Scientist: The target is a DUF3343 domain-containing protein from a Clostridiales bacterium.

Target sequence: MSQVLYTFSSSHTAMEAELLCEEMGHPCRLIPLPSMISAGCGLALLCPAASRGAVAGLLRQHQLETEGLYAGAGKVWEEMRDDLP

Starting nanobody, numbered sequentially along the chain: QVQLVESGGGSVQAGGSLRLSCAASGQTVSNLDFGWFRQAPGKEREGVAALYVDYDLTYYADSVKGRFTVSLDNAKNTVYLQMNSLKPEDTALYYCAASGRSLSVTQLEKEMDYWGQGTQVTVSA

In silico complex, binder last:
Amino acid sequence: MSQVLYTFSSSHTAMEAELLCEEMGHPCRLIPLPSMISAGCGLALLCPAASRGAVAGLLRQHQLETEGLYAGAGKVWEEMRDDLP
Amino acid sequence: QVQLVESGGGSVQAGGSLRLSCAASGQTVSNLDFGWFRQAPGKEREGVAALYVDYDLTYYADSVKGRFTVSLDNAKNTVYLQMNSLKPEDTALYYCAASGRSLSVTQLEKEMDYWGQGTQVTVSA
């Protein structure tokens, strides 16, 4: 099943995002930031691809700024464009 | 059902190494995510390491980063914890745990479905 991964400038923001998604019923999880995306330590928010639009809207509404969005199936992540409707 | 059996614990002097094994049965290790936990006397159990198998990602507690390495052997259906540069504060009962669902770094212990019995590690000064 395809997943998307939101990245953030701080682990604090990532943790706020997970909590918000959980409160709103989205099945998102924090995982370690994959090294192919960034060599630094950190956390990223893993979400089902089907939830991407709802989660993006939720994060925007609550001013939780993301640095990037990636699509993946397993170990490979590819940066996504947030294409318009 | 999944069963987990830890082994490899023992006594070592500070600076030494041990490798813990967690043999899984009932499911292949490729269908699970894993965690290693430890509990020292008088303390709460804490997460030490996690392995996100589908993503080939690892998590380590700050107290063990650079010293501990988690790995997986699909052929033996076994997960390992390599512990190097051991310190007396690493003395604890070590547990292997597994989950059939994606783990969140913030809720590792809560999300584990299966637990081993534990193996003792004692590090003398």

Colleague: All structures and changes in binding here are computed predictions, with no measurement to confirm them.

Scientist: What does Tyr55His do in the nanobody's CDR2?

Colleague: Computed binding stays about level, so the starting design remains the reference for comparison. Like tyrosine, histidine lies against the target's Leu46, Gly74 and Trp77, suggesting that a smaller ring can serve. It adds hydrogen bonds to the target's Gln3 and Gly74 backbone, with no evident benefit.

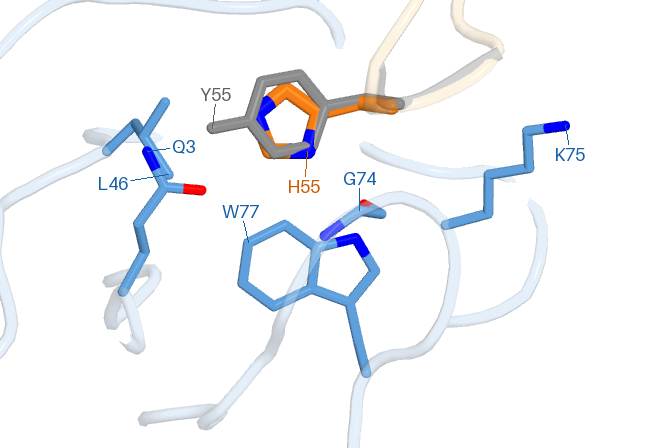
Tyr55His near target Gln3, Leu46, Gly74 and Trp77, with the old side chain gray, the new one orange and target residues blue. In every panel, a dashed line is a polar contact in that particular model; a bond that most other predictions lack is treated as absent in the text.

Scientist: And Tyr52Phe, in the same loop?

Colleague: It ranks better and becomes the reference. The ring still rests on the target's Ile31 and Pro32, a nonpolar patch that probably has little use for a hydroxyl. In CDR3, binder Ser104 also gains a hydrogen bond to the backbone of target Leu30.

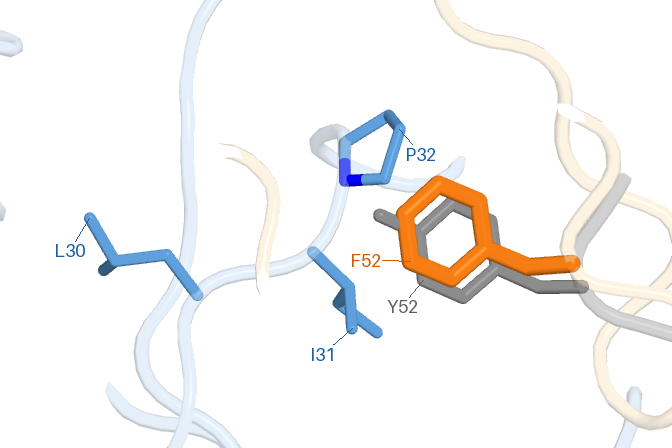
Tyr52Phe with target Leu30, Ile31 and Pro32.

Scientist: How does Tyr55His fare with Phe52 present?

Colleague: The ranking hardly moves, and tyrosine stays. Here tyrosine hydrogen-bonds to target Gln3 and covers Leu46, Gly74 and Trp77. Histidine keeps only Gly74 of these, but bonds to its backbone and reaches Ile31, apparently an even trade.

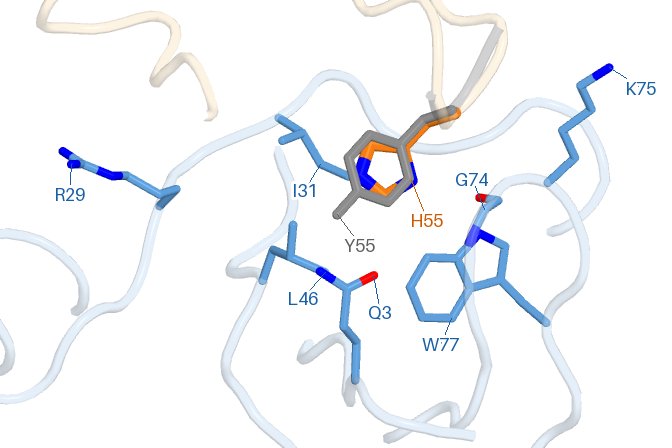
Tyr55His among target Gln3, Ile31, Leu46, Gly74 and Trp77.

Scientist: What about Gln107Lys in CDR3?

Colleague: The modelled interaction gets stronger, and Lys107 is carried forward. Glutamine only grazes Glu22 on a target helix, whereas lysine forms a salt bridge with it. A long, positively charged side chain seems well matched to that acidic spot.

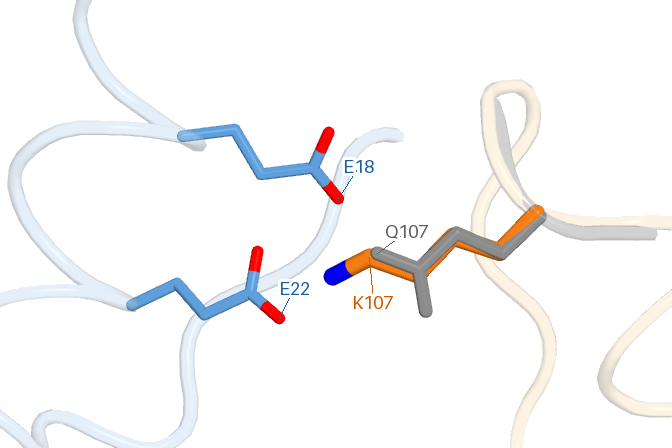
Gln107Lys with target Glu18 and Glu22.

Scientist: Suppose Thr58Ala in CDR2 comes together with Ser102Pro in CDR3.

Colleague: The pair is computed to be favorable, and both join the reference. Position 58 only brushes target Pro32 either way. Proline turns a marginal contact with target Arg29 into real packing, and may stiffen the loop. The backbone of binder Leu103 now hydrogen-bonds to Arg29, and binder Tyr55 reaches target Ile31. This mutant alone cannot divide the credit.

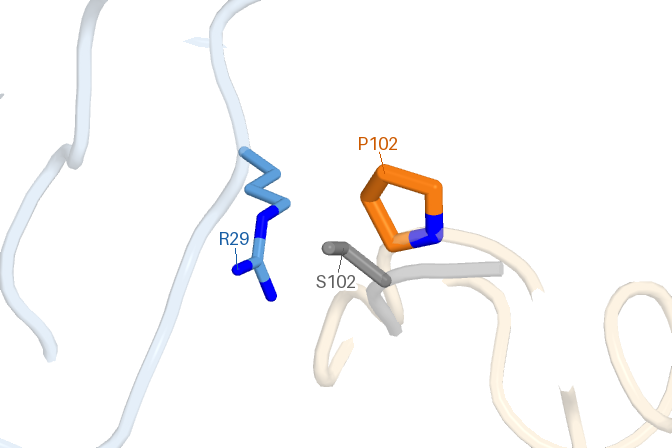
Ser102Pro beside target Arg29.

Scientist: What happens with Tyr55Gly?

Colleague: Computed binding goes down sharply, so it is discarded. The tyrosine ring spans the target's Ile31, Leu46, Gly74 and Trp77, while glycine merely skims Gly74 and Lys75. Binder Val105 also loses its packing against target Leu30. Leaving that largely hydrophobic surface uncovered is the likely cost.

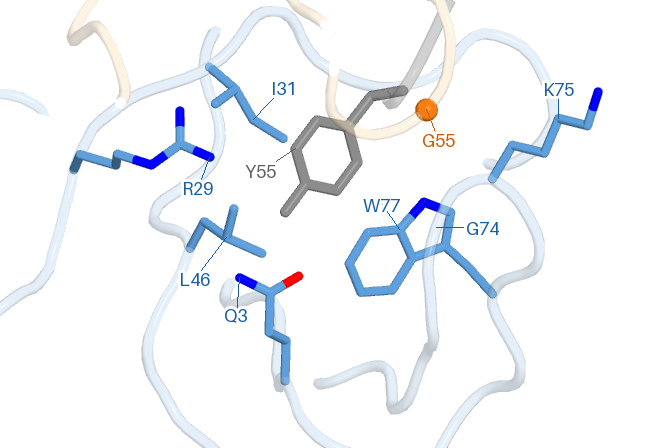
Tyr55Gly with target Ile31, Leu46, Gly74, Lys75 and Trp77.

Scientist: And Leu57Gly in CDR2 with Glu111Gly in CDR3?

Colleague: This mutant is more likely to bind, by the model, and becomes the reference. Leucine's packing against target Ile31, Pro32 and Pro34 disappears, and binder Ser104 and Val105 lose some packing too. However, the backbone of binder Asp56 gains hydrogen bonds to target Ser35, and binder Tyr55 bonds to Gln3. Glycine may let CDR2 settle differently. Glu111, which pairs with target Arg29 in the starting design, has no stable contact by now, nor does its replacement. Neither mutation is isolated.

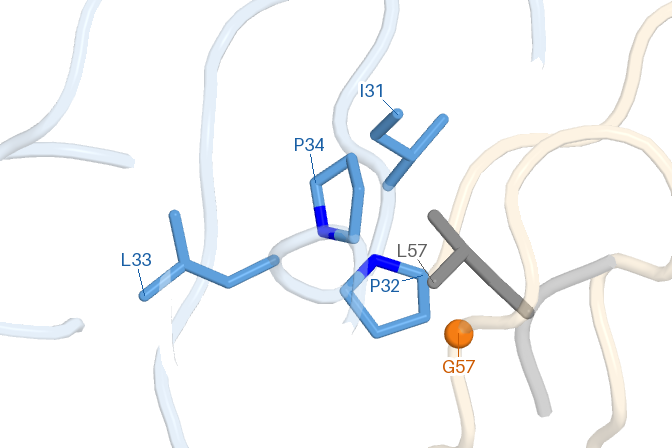
Leu57Gly along target Ile31, Pro32, Leu33 and Pro34.

Scientist: What comes of combining Tyr55Gly and Val105Ser?

Colleague: It ranks far worse and is dropped. The model cannot place this nanobody reliably, so there are no new contacts to read. In the reference, Tyr55 covers its hydrophobic patch and bonds to target Gln3 and Arg29, while Val105 nestles against target Leu30, Ile31 and Leu43. Tyr55Gly is already costly alone, so serine's share is unknown.

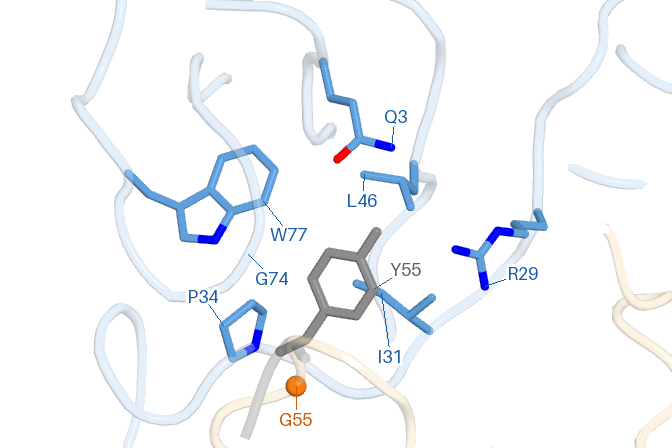
Tyr55Gly, overlaid on the earlier design's pose, with target Gln3, Arg29, Ile31, Leu46 and Trp77.

Scientist: How about Leu103Phe and Ser104Phe in CDR3?

Colleague: The modelled interaction gets much weaker, and neither is kept. Ser104 hydrogen-bonds to target Glu18 and the Leu30 backbone; phenylalanine cannot, and leans on Glu18, Glu22 and Arg29 instead. Position 103 loses its backbone bond to Arg29. The whole nanobody shifts, its Phe52 leaving target Ile31 and its Tyr55 leaving Gln3 and Leu46. The rings may be too bulky for the original fit.

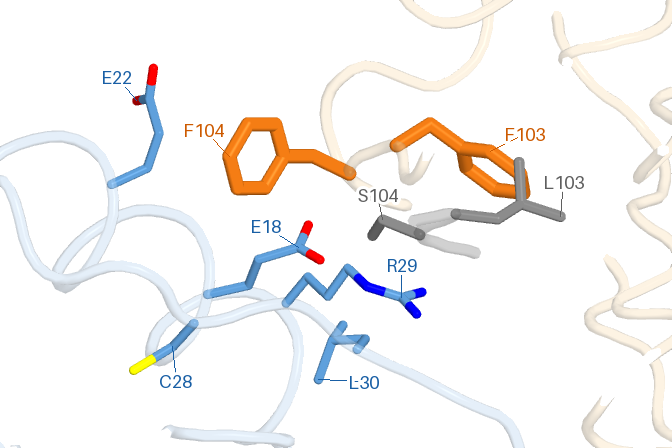
Leu103Phe and Ser104Phe with target Glu18, Glu22, Arg29 and Leu30.

Scientist: What does the reversion Ala58Thr do?

Colleague: Computed binding is essentially unchanged, and alanine stays. Both residues scarcely reach target Pro32. Binder Val105 picks up contact with Pro32, while binder Asp56 loses a backbone bond to target Ser35. This suggests that Ser102Pro accounts for the earlier paired gain, although the background has since changed.

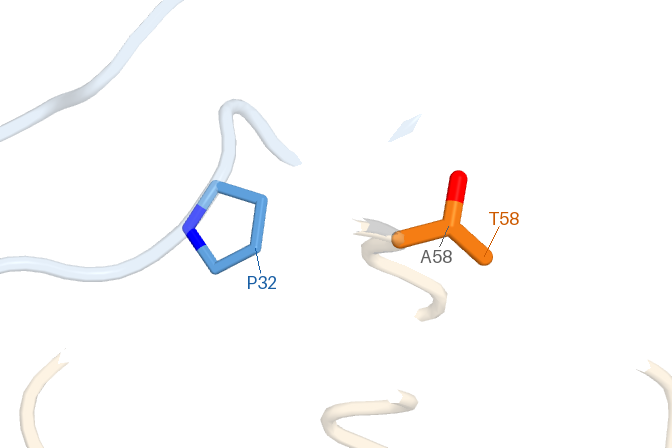
Ala58Thr near target Pro32.

Scientist: And Ser104Tyr by itself?

Colleague: That is computed to be strongly unfavorable, so serine remains. Tyrosine lies against target Arg29 but makes neither of serine's bonds to Glu18 and Leu30. Binder Val105 also loses its backbone bond with Leu30, and binder Tyr55 its bond to Gln3. A hydroxyl evidently isn't enough: it probably needs a short side chain to fit beside the target strand.

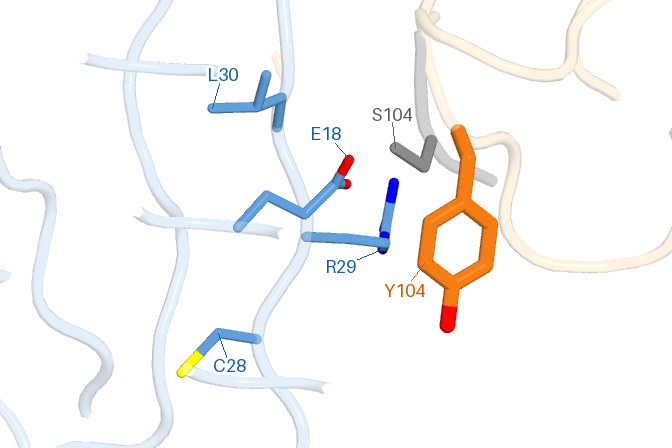
Ser104Tyr with target Glu18, Arg29 and Leu30.

Scientist: What if Ala58Thr is paired with Arg101Gly in CDR3?

Colleague: It ranks about the same, leaving the reference as it is. The contacts change just as with Ala58Thr alone. Neither arginine nor glycine at 101 engages the target consistently, which may be why losing so large a side chain matters little.

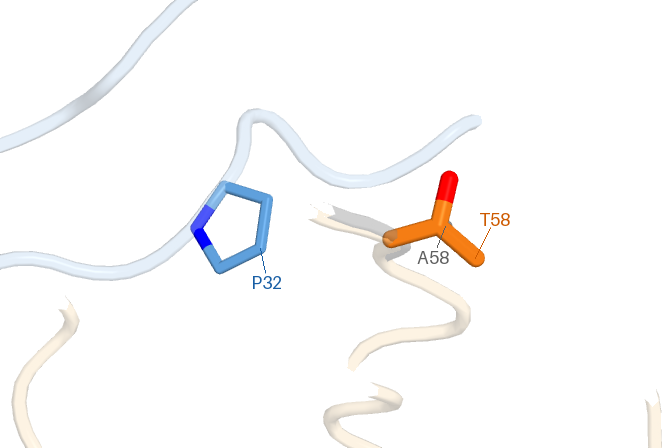
Ala58Thr beside target Pro32.

Scientist: How do Asp56Trp and Pro102Trp fare together?

Colleague: By the model, this mutant is far less likely to bind, and it is set aside. Asp56 hydrogen-bonds to target Ser35 through both backbone and side chain; tryptophan loses all of that, keeping only contact with Lys75. Trp102 touches target Pro27 as well as Arg29. The lost polar bonds are a plausible cause, but replacing proline could contribute.

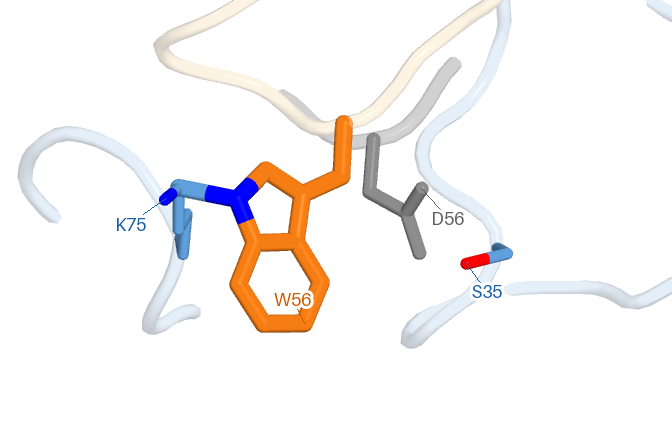
Asp56Trp with target Ser35 and Lys75.

Scientist: And Val53Ile in CDR2 with Val105Leu in CDR3?

Colleague: Computed binding goes down, so both valines stay. Ile53 gains a backbone hydrogen bond to target Lys75, and Leu105 keeps valine's contacts while adding target Pro32. Binder Tyr55 does lose its bond to Gln3, but the contacts don't clearly explain the decline.

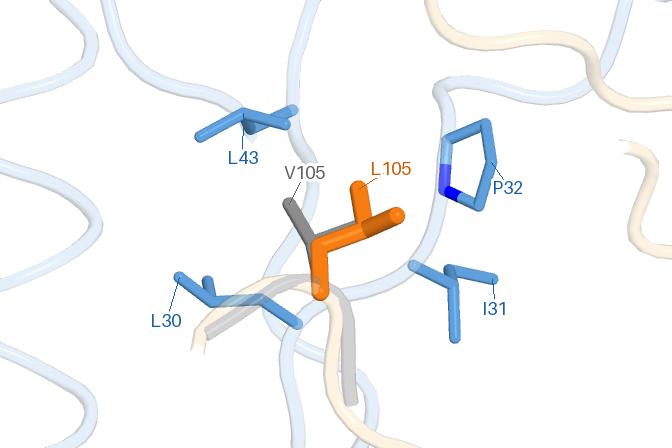
Val105Leu against target Leu30, Ile31, Pro32 and Leu43.

Scientist: What about Tyr55Ser?

Colleague: It ranks much worse and goes no further. Serine bonds to the backbone of target Pro32, abandoning all of tyrosine's partners. CDR2 rearranges its contacts: binder Asp54 forms a salt bridge with target Arg29 and touches Leu46, while binder Phe52 loses Ile31 and Asp56 loses its backbone bonds to Ser35. Given the histidine and glycine results, this position seems to need a ring.

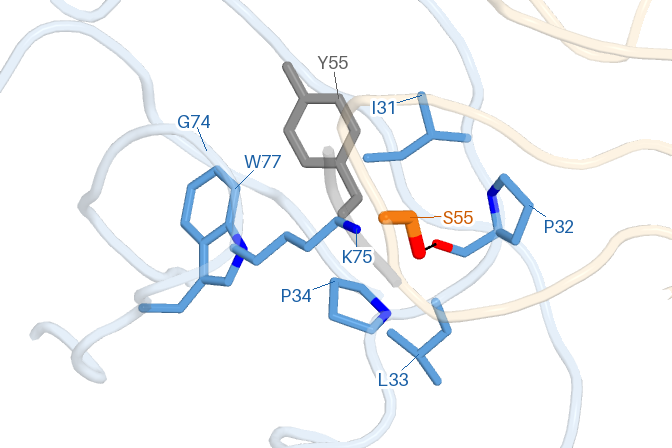
Tyr55Ser with target Ile31, Pro32, Gly74 and Trp77.

Scientist: What do Val53Arg and Tyr59Val do in CDR2?

Colleague: They are computed to be very unfavorable together, and are rejected. No dependable complex emerges. In the reference, Val53 sits just within reach of target Lys75, and Tyr59 rests on target Pro32. Arginine might be repelled by the lysine, or valine might be too short to reach the proline, but both are conjecture.

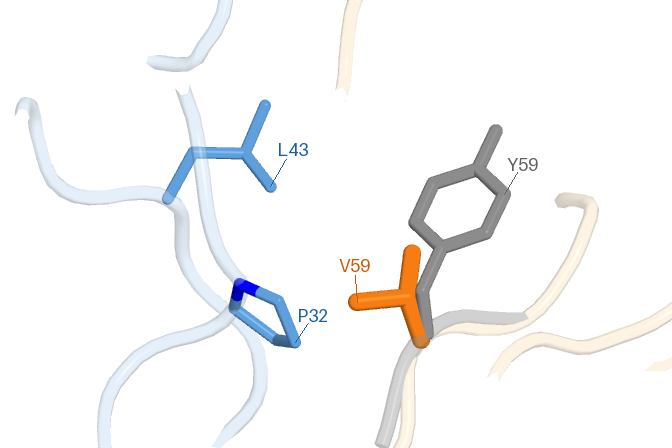
Tyr59Val, overlaid on the earlier design's pose, with target Pro32 and Leu43.

Scientist: And tryptophan in both loops, Tyr55Trp with Ser104Trp?

Colleague: Computed binding falls steeply, and the reference stands. Trp55 retains target Ile31 and Leu46, but loses Gly74, Trp77 and the bonds to Gln3 and Arg29. Trp104 trades serine's hydrogen bonds for contact with target Glu18, Glu22 and Arg29, and binder Asp56 loses its backbone bonds to Ser35. This resembles the Phe104 mutant, so bulk at 104 may suffice to explain it; Trp55 cannot be judged separately.

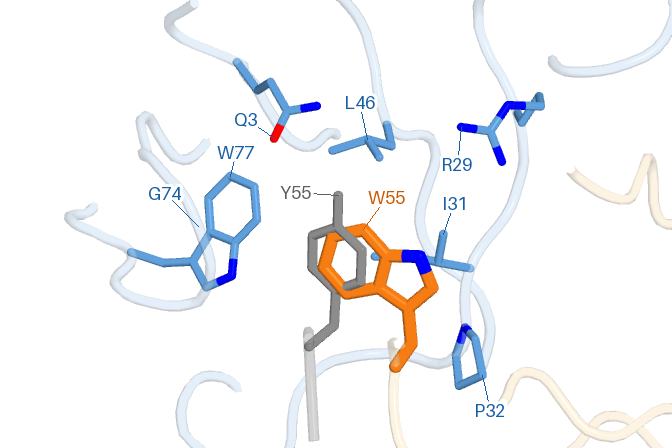
Tyr55Trp with target Gln3, Arg29, Ile31, Leu46 and Trp77.

Scientist: What follows from Gly57Leu with Leu103Ala?

Colleague: The modelled interaction is far weaker, and neither is adopted. Leucine regains target Ile31, Pro32 and Pro34, but binder Tyr55 loses Ile31 and its bonds to Gln3 and Arg29. Ala103 preserves the backbone bond to Arg29. Leucine may crowd Tyr55, though the shortened side chain at 103 could also matter.

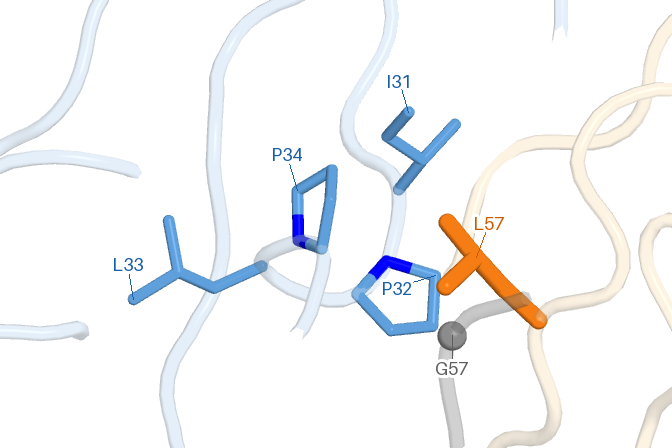
Gly57Leu along target Ile31, Pro32, Leu33 and Pro34.

Scientist: Which design comes out best overall?

Colleague: The one carrying Tyr52Phe, Leu57Gly, Thr58Ala, Ser102Pro, Gln107Lys and Glu111Gly. It ranks far better than the start, and its interface is predicted with confidence.

Final sequence: QVQLVESGGGSVQAGGSLRLSCAASGQTVSNLDFGWFRQAPGKEREGVAALFVDYDGAYYADSVKGRFTVSLDNAKNTVYLQMNSLKPEDTALYYCAASGRPLSVTKLEKGMDYWGQGTQVTVSA

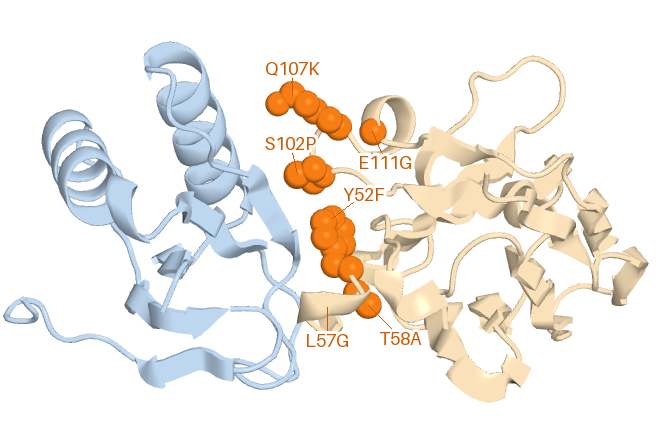
The final complex, with the target pale blue, the binder pale orange and side chains that differ from the start as orange spheres.

Scientist: So what does this target want from a binder?

Colleague: The predictions favor two loops gripping the target's strand from Arg29 to Pro32 and its surroundings. In CDR2, that means phenylalanine at 52 against target Ile31 and Pro32, and a ring at 55 over Leu46 and Trp77: tyrosine, or histidine in the earlier backgrounds. The best design also has Asp56 bonding to target Ser35, glycine at 57 and Tyr59 on Pro32, though these change only in pairs.

In CDR3, they favor small, polar Ser104 bonding to target Glu18 and Leu30, and a positive charge at 107 facing Glu22. Pro102 against target Arg29, compact hydrophobic Val105 with its backbone bonded to Leu30, and Thr106 bonding to Glu18 complete the modelled grip. Positions 58 and 101 appear tolerant. The predictions argue against tiny residues at 55, aromatic bulk at 104, and added packing that comes at the expense of these hydrogen bonds.